# Fitting a nanobody to an ArsR family regulator

The surface covered by this nanobody was built from helices, strands and a loop of its target, an ArsR family transcriptional regulator from Methanomicrobiales. It combined a hydrophobic patch with a helical stretch bearing polar and charged side chains.

Target sequence, possibly one domain of the protein: MRERLRRINLQRQMLTLITSKPGCTLQELFETYSESHRSWEIRYHLQWLVRHGVVALRPGPRAIHCYPTGKRLAC

Starting nanobody: QVQLVESGGSLVQPGGSLRLSCAASGRSTIIFNMGWFRQAPGKEREFVAAIGIFDGETNYADSAKGRFTLSRDNTKNTVYLQMNSLKPDDTAVYYCAASRSLLIGYSVSSYNYWGQGTQVTVSS

Structure prediction before any mutation:
Amino acid sequence: MRERLRRINLQRQMLTLITSKPGCTLQELFETYSESHRSWEIRYHLQWLVRHGVVALRPGPRAIHCYPTGKRLAC
Amino acid sequence: QVQLVESGGSLVQPGGSLRLSCAASGRSTIIFNMGWFRQAPGKEREFVAAIGIFDGETNYADSAKGRFTLSRDNTKNTVYLQMNSLKPDDTAVYYCAASRSLLIGYSVSSYNYWGQGTQVTVSS
């Protein structure tokens, strides 16, 4: 149960960050959680958000940028 | 459409060193991981190393740990495999690979784009 709640927390935190800072970079996102979570956890939840259409990734000249799509996380 | 161009394969003596390069080019496709596989004659293509383009996280096969170092130059979309203490068993065609998945894969099926390969021969 604690592990499941921790994973749900990270995914919601990531979406909250991206929603508050539309266009934040992948590097910025990964650096935000790198001390509290392993890279594979951040990668897993970001891929989930992208695959389910909650977050969109756009390539820019120097970085990849994250945007919310407006789709909500279901409970 | 991503094109991968490997370079640096050569003949080298046991104990020697080589540096392989792989440059990624093409239209705007997001690549999250790049890596190297190798295939010796009569064997299946096997994982050597992978690096995350945005976080620099490296993952190595056991046969590569301690001898090979994978690095990146994000300004050039290029990765480098520094191979030290080379052995005859390292003789193979080395293939660069790139993935559109955020998850790091260790199998051939995990990678979307492939280079044509560069020959490394370790022989006295």
């Amino acid at each position: 149960m604690r592990e499941r709640l921790r994973r749900i927390n990270l995914q919601r935190q990531m979406l909250t960050l991206i929603t508050s800072k539309p266009g934040c970079t992948l590097q910025e996102l990964f650096e935000t959680y790198s001390e509290s979570h392993r890279s594979w956890e951040i990668r897993y939840h970001l891929q989930w958000l992208v695959r389910h259409g909650v977050v969109a990734l756009r390539p820019g000249p120097r970085a990849i940028h994250c945007y919310p799509t407006g789709k909500r996380l279901a409970c | 459409q991503v094109q991968l161009v490997e370079s640096g394969g050569s003949l080298v003596q046991p104990g020697g060193s080589l540096r392989l390069s792989c440059a990624a080019s093409g239209r705007s496709t997001i690549i999250f991981n790049m890596g190297w596989f190798r295939q010796a004659p009569g064997k299946e293509r096997e994982f050597v190393a992978a690096i995350g383009i945005f976080d620099g996280e490296t993952n190595y096969a056991d046969s590569a740990k301690g001898r090979f170092t994978l690095s990146r130059d994000n300004t050039k979309n290029t990765v480098y495999l520094q191979m030290n203490s080379l052995k005859p068993d390292d003789t193979a065609v080395y293939y660069c690979a790139a993935s559109r998945s955020l998850l790091i894969g260790y199998s051939v099926s995990s990678y979307n784009y492939w280079g044509q390969g560069t020959q490394v021969t370790v022989s006295s």

Residues are numbered sequentially along each chain, without an antibody numbering scheme. Nothing here was measured: the structures were predicted, and every binding outcome was inferred from them.

In the starting model, the binder's I30 and F32 in CDR1 and F54 in CDR2 covered a patch formed by the target's L26, L57, P59 and I64. The binder's N33, D55 and E57 gathered around target R43, while CDR3 residues 101 to 104 lay along the helix carrying it. Each mutant was made from, and compared with, the best design up to that point, called the parent sequence.

## Along the R43 helix

The E57→N + S101→D mutation compromised predicted affinity for the target. In CDR2, E57 had made a salt bridge with target R43 and a hydrogen bond to target S39, whereas N57 merely rested against S39. In CDR3, D101 kept the serine's hydrogen bond to target Q47 and added a salt bridge to target R51, but the binder's I104 lost touch with R43. The new charge pair apparently did not make up for the losses.

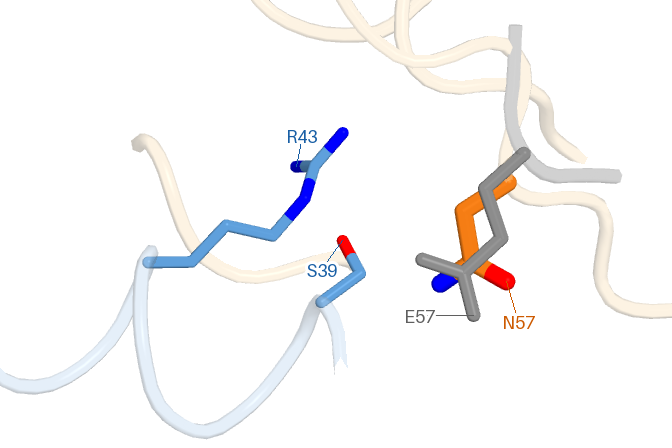
E57→N beside target S39 and R43, with the old side chain in gray, the new one in orange and target residues in blue. In every panel, a dashed line is a polar contact in that particular model; some don't hold up in repeat predictions, and the text doesn't count them.

Here L102→A + I104→W lowered predicted binding sharply. The binder's L102 had packed against target L46 and Q47, with its backbone hydrogen-bonded to R43 and Q47, and I104 had leaned on R43. The mutant could not be placed reliably on the target. Alanine may have left a hollow, or tryptophan may have crowded the arginine.

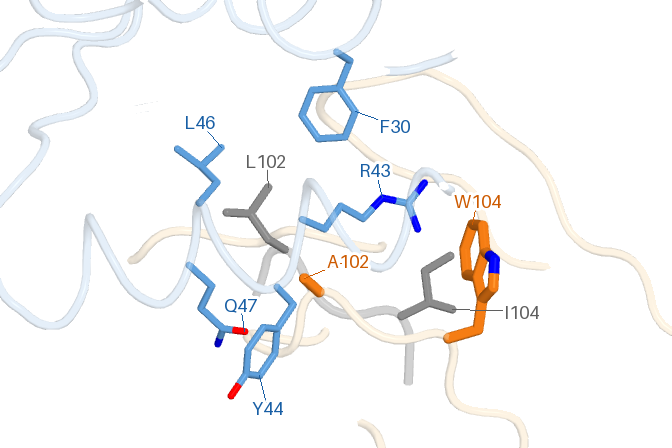
L102→A + I104→W with target F30, R43, Y44, L46 and Q47.

With F54→L + L102→R, the modelled association seemed to deteriorate badly. No dependable binding mode emerged, so only the old contacts offered clues. Leucine offered less surface than the CDR2 ring that had covered target L26 and I64, and arginine brought a positive charge to a CDR3 site beside the target's hydrophobic L46 and positive R43.

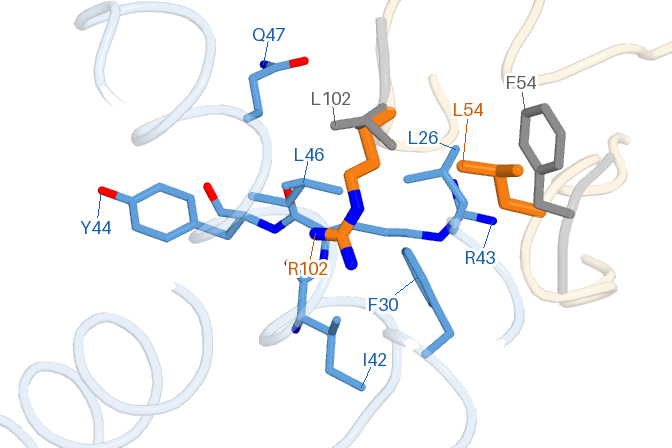
F54→L + L102→R laid onto the parent's pose, with target L26, F30, R43 and L46 among the residues shown.

Versus the parent sequence, the L102→F + I104→Q variant was predicted to be much the weaker binder. Its position on the target was uncertain. Phenylalanine kept residue 102 hydrophobic, but a broad ring may not have suited the space by target L46. Glutamine also made the side chain lying against target R43 polar, so either substitution could have been responsible.

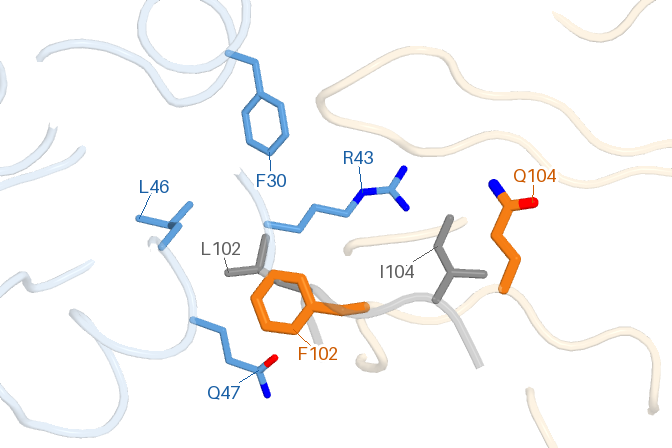
L102→F + I104→Q with target F30, R43, L46 and Q47.

The binder bearing I30→S + D55→E was expected to engage the target far less tightly than the parent did. The prediction did not settle on a trustworthy complex. Serine removed most of the CDR1 side chain that had covered target L57, P59 and I64. Glutamate kept the charge of D55 but lengthened its reach, possibly disturbing the fit to target S39 and R43.

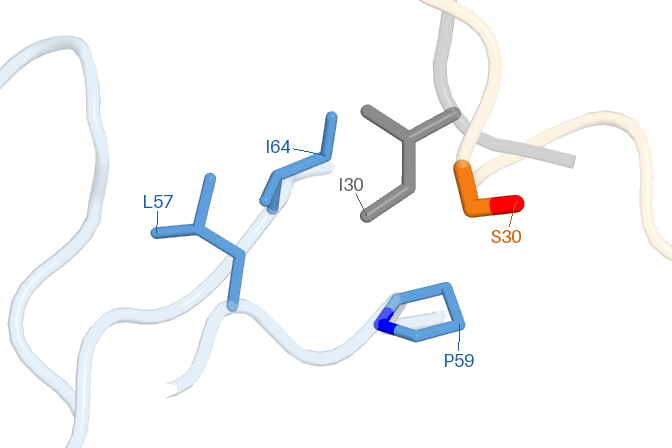
I30→S with target L57, P59 and I64.

Under the S101→H + L102→Y variant, interaction with the target was predicted to be strongly disfavoured. Two rings replaced the small serine bonded to target Q47 and the leucine packed beside it. Crowding between CDR3 and the helix was a plausible cause, although the model was too uncertain to show it.

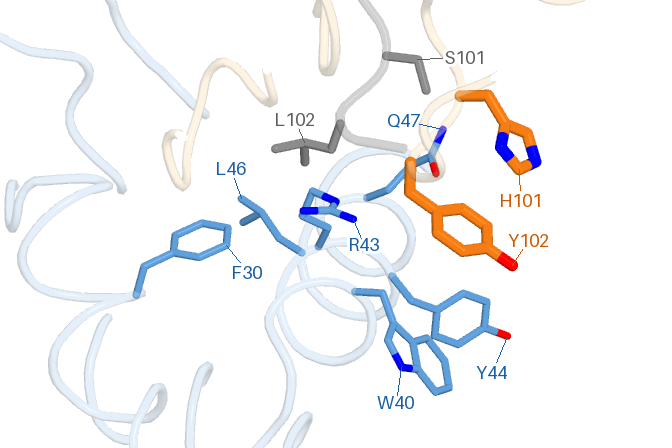
S101→H + L102→Y with target F30, W40, R43, Y44, L46 and Q47.

## Where CDR1 and CDR2 meet the target

The N33→E + G52→K mutation severely compromised computed affinity. The binder's N33 had hydrogen-bonded to target R43, which G52 only grazed. Glutamate could in principle pair with that arginine, but lysine added a long, positive side chain nearby, where there had been none. No credible docking was found to tell these effects apart.

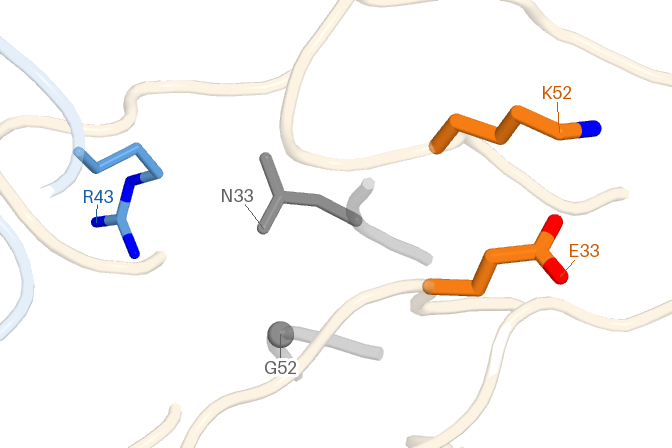
N33→E + G52→K beside target R43.

Here G52→T + F54→R lowered predicted binding by a wide margin, leaving the nanobody's placement unresolved. Threonine put a branched side chain close to target R43, and arginine replaced the ring on target L26 and I64 with a charged group. Both crowding and a poor match to the hydrophobic patch were possible.

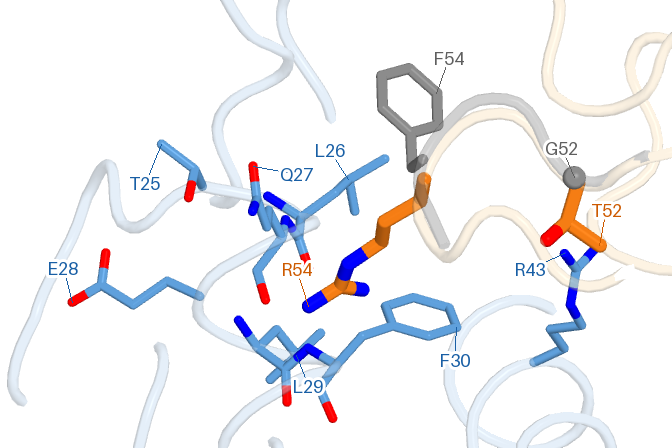
G52→T + F54→R laid onto the parent's pose, with target L26, Q27, F30 and R43 among the residues shown.

With S28→N + D55→E, the computed association seemed to deteriorate greatly, and no reliable complex formed in the model. The binder's S28 had made no lasting contact with the target, so suspicion fell on the longer acid facing target S39 and R43. An effect of asparagine on the shape of CDR1 could not be excluded.

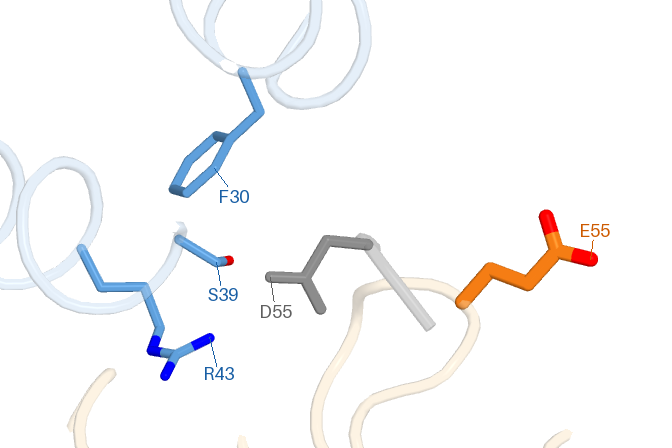
D55→E with target F30, S39 and R43.

Against the parent sequence, the F54→M + D55→Q variant was probably a far weaker binder, going by a prediction that gave it no clear seat on the target. Methionine replaced the flat ring on target L26 and I64 with a flexible chain. Glutamine could still form hydrogen bonds, but lacked the charge for a salt bridge with target R43.

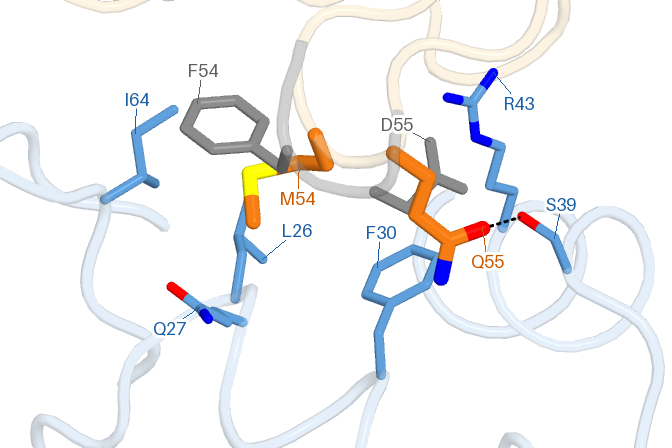
F54→M + D55→Q with target L26, Q27, F30, S39, R43 and I64.

## CDR3 and the neighbouring hydrophobic patch

The binder bearing L102→I + L103→M was predicted to engage the target more tightly than the parent did. I102 kept the backbone hydrogen bond to target R43 and the packing on L46 and Q47, and now packed against R43 too, though the backbone bond to Q47 disappeared. M103 lay on target R43 and Y44 without the leucine's contact to Q47. Meanwhile, the binder's F54 reached target F30. Reshaping these side chains while keeping them hydrophobic and similar in size may have let the loops settle better. This mutant became the parent sequence.

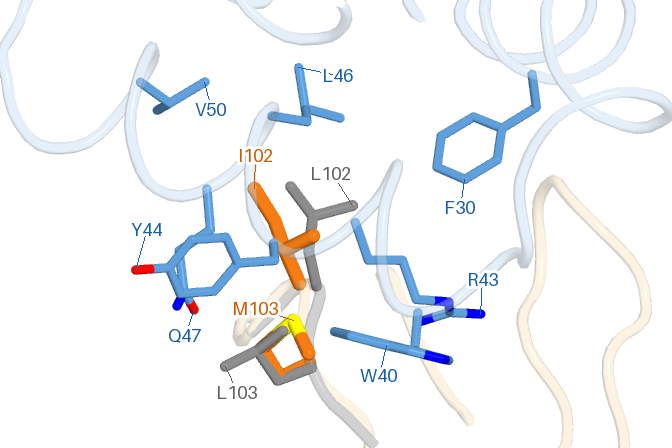
L102→I + L103→M with target F30, W40, R43, Y44, L46, Q47 and V50.

Under the F54→L + M103→L variant, the modelled interaction was heavily disfavoured. L54 still touched target L26 but lost F30, while L103 traded target Y44 for Q47. Each substitution thus gave up a contact with an aromatic residue, which may have been the cost.

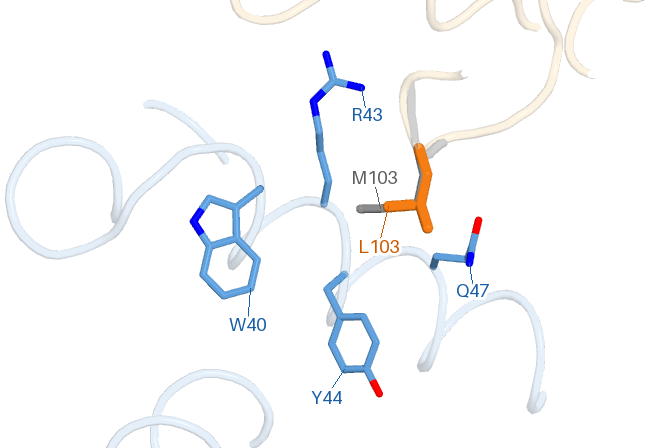
M103→L with target W40, R43, Y44 and Q47.

The F54→Y + I104→V mutation left predicted affinity about where it was. Y54 retained the packing on target L26 and F30 and added I64, while the shorter V104 hardly reached target R43. A gain and a loss may have cancelled, or neither may have mattered much. The parent sequence was kept.

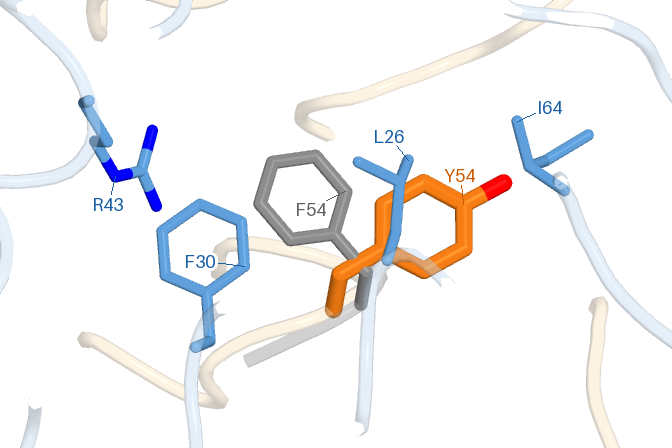
F54→Y with target L26, F30, R43 and I64.

Here F32→I + E57→S raised predicted binding. I32 stayed on target L26 and exchanged L57 for I64. The binder's S57 kept a hydrogen bond to target S39 but gave up the salt bridge to R43, so that bridge was dispensable in this setting.

The effects spread further. The binder's T29 gained a hydrogen bond to the backbone of target G60, I102 reached target L57, and M103 reached target Q47, while the binder's I30 let go of target L57 and I64. This suggested that the loops had repacked around the smaller side chains. Both substitutions were carried forward.

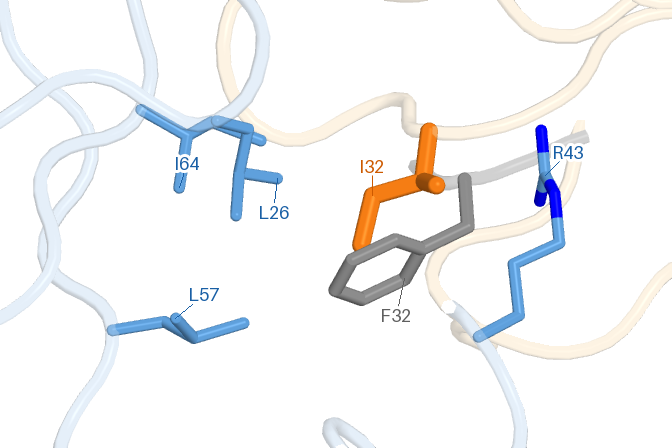
F32→I with target L26, R43, L57 and I64.

## The target's loop and the CDR2 edge

With T29→N + F54→Y, the predicted association seemed to improve. N29 preserved the hydrogen bond to the backbone of target G60. Y54 extended the phenylalanine's packing on target L26 and F30 to Q27, A63 and I64, and hydrogen-bonded to the I64 backbone. Tyrosine can pair a hydrophobic ring with a polar anchor, but the earlier Y54 mutant had shown neither this bond nor a net gain, so any benefit probably depended on the surrounding residues. The pair entered the parent sequence together.

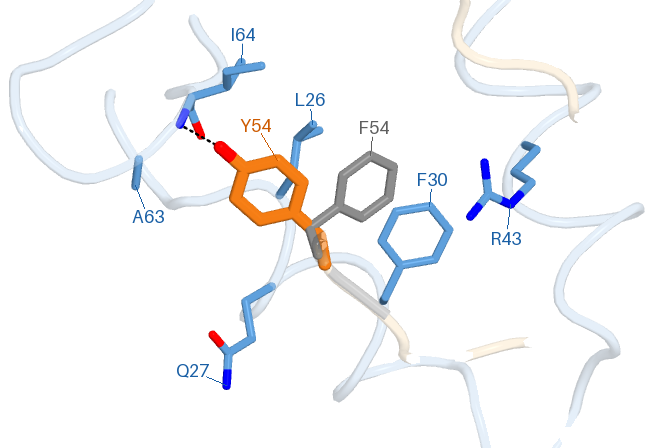
F54→Y with target L26, Q27, F30, R43, A63 and I64.

Versus this parent, the Y54→F + M103→V variant was computed to be by far the weaker binder. F54 lost the backbone hydrogen bond and touched only target L26 and I64. The short V103 retained target Q47 but no longer reached R43 or Y44. Contact thinned under both CDR2 and CDR3, and either loss could have driven the result.

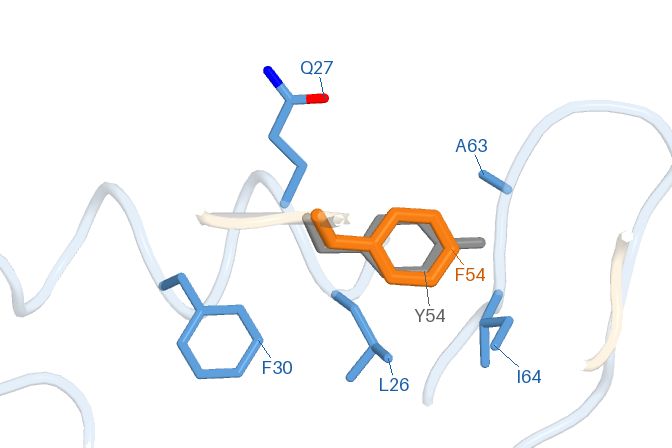
Y54→F with target L26, Q27, F30, A63 and I64.

The binder bearing G52→A + D55→E was expected to hold the target much less tightly than the parent did. Locally, little changed: A52 only brushed target R43, as glycine had, and E55 kept the aspartate's contacts with target F30, S39 and R43. The binder's S57 even gained a hydrogen bond to R43. However, its N33 lost the bond to R43, I32 left target L26, and Y54 lost its bond to the target's I64 backbone. The added bulk may have nudged neighbouring residues out of position.

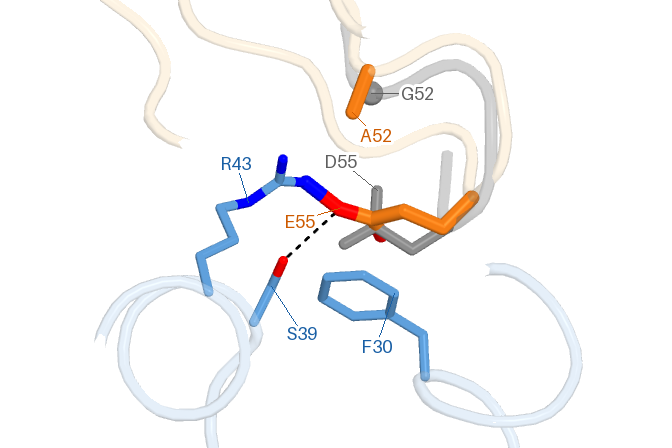
G52→A + D55→E with target F30, S39 and R43.

## The whole interface

The best design overall carried T29→N + F32→I + F54→Y + E57→S + L102→I + L103→M. It was predicted to bind far better than the starting nanobody, with a confidently modelled interface.

Final sequence: QVQLVESGGSLVQPGGSLRLSCAASGRSNIIINMGWFRQAPGKEREFVAAIGIYDGSTNYADSAKGRFTLSRDNTKNTVYLQMNSLKPDDTAVYYCAASRSIMIGYSVSSYNYWGQGTQVTVSS

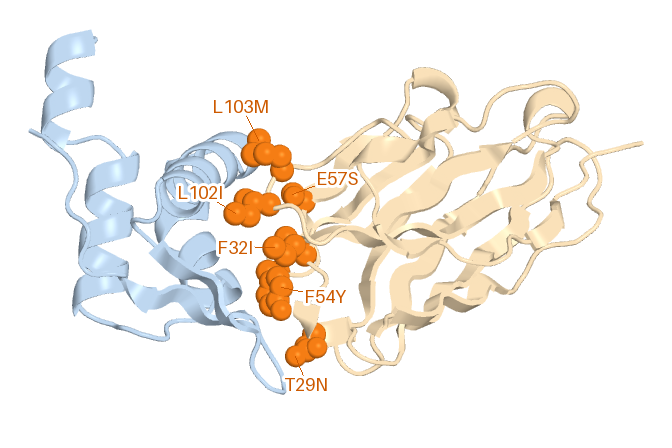
The final complex, with the target in pale blue, the binder in pale orange and side chains that differ from the start as orange spheres.

Because substitutions came in pairs, the preferences at individual positions remain inferences. Around target R43, the predictions favoured a binder with N33 for a hydrogen bond, the short acid D55 for a salt bridge, and S57 bonded to nearby target S39. They favoured medium-sized hydrophobic side chains along the same helix: I102 against target L46, V50 and L57, M103 reaching Y44, and I104 on R43.

Over the target's L26, F30 and I64, the predictions favoured an aromatic residue at binder position 54, best a tyrosine able to bond to the I64 backbone, alongside isoleucine at 32. The binder's I30 and N29 held the loop edge at target P59 and G60.

The substitutions to avoid, on these predictions, were those seen only in much weaker mutants: any side chain at binder position 52, a longer residue at 55, a non-aromatic one at 54, and a tiny, charged or aromatic one at 102. Close hydrophobic fit around a well-placed R43 appeared to matter more than extra salt bridges.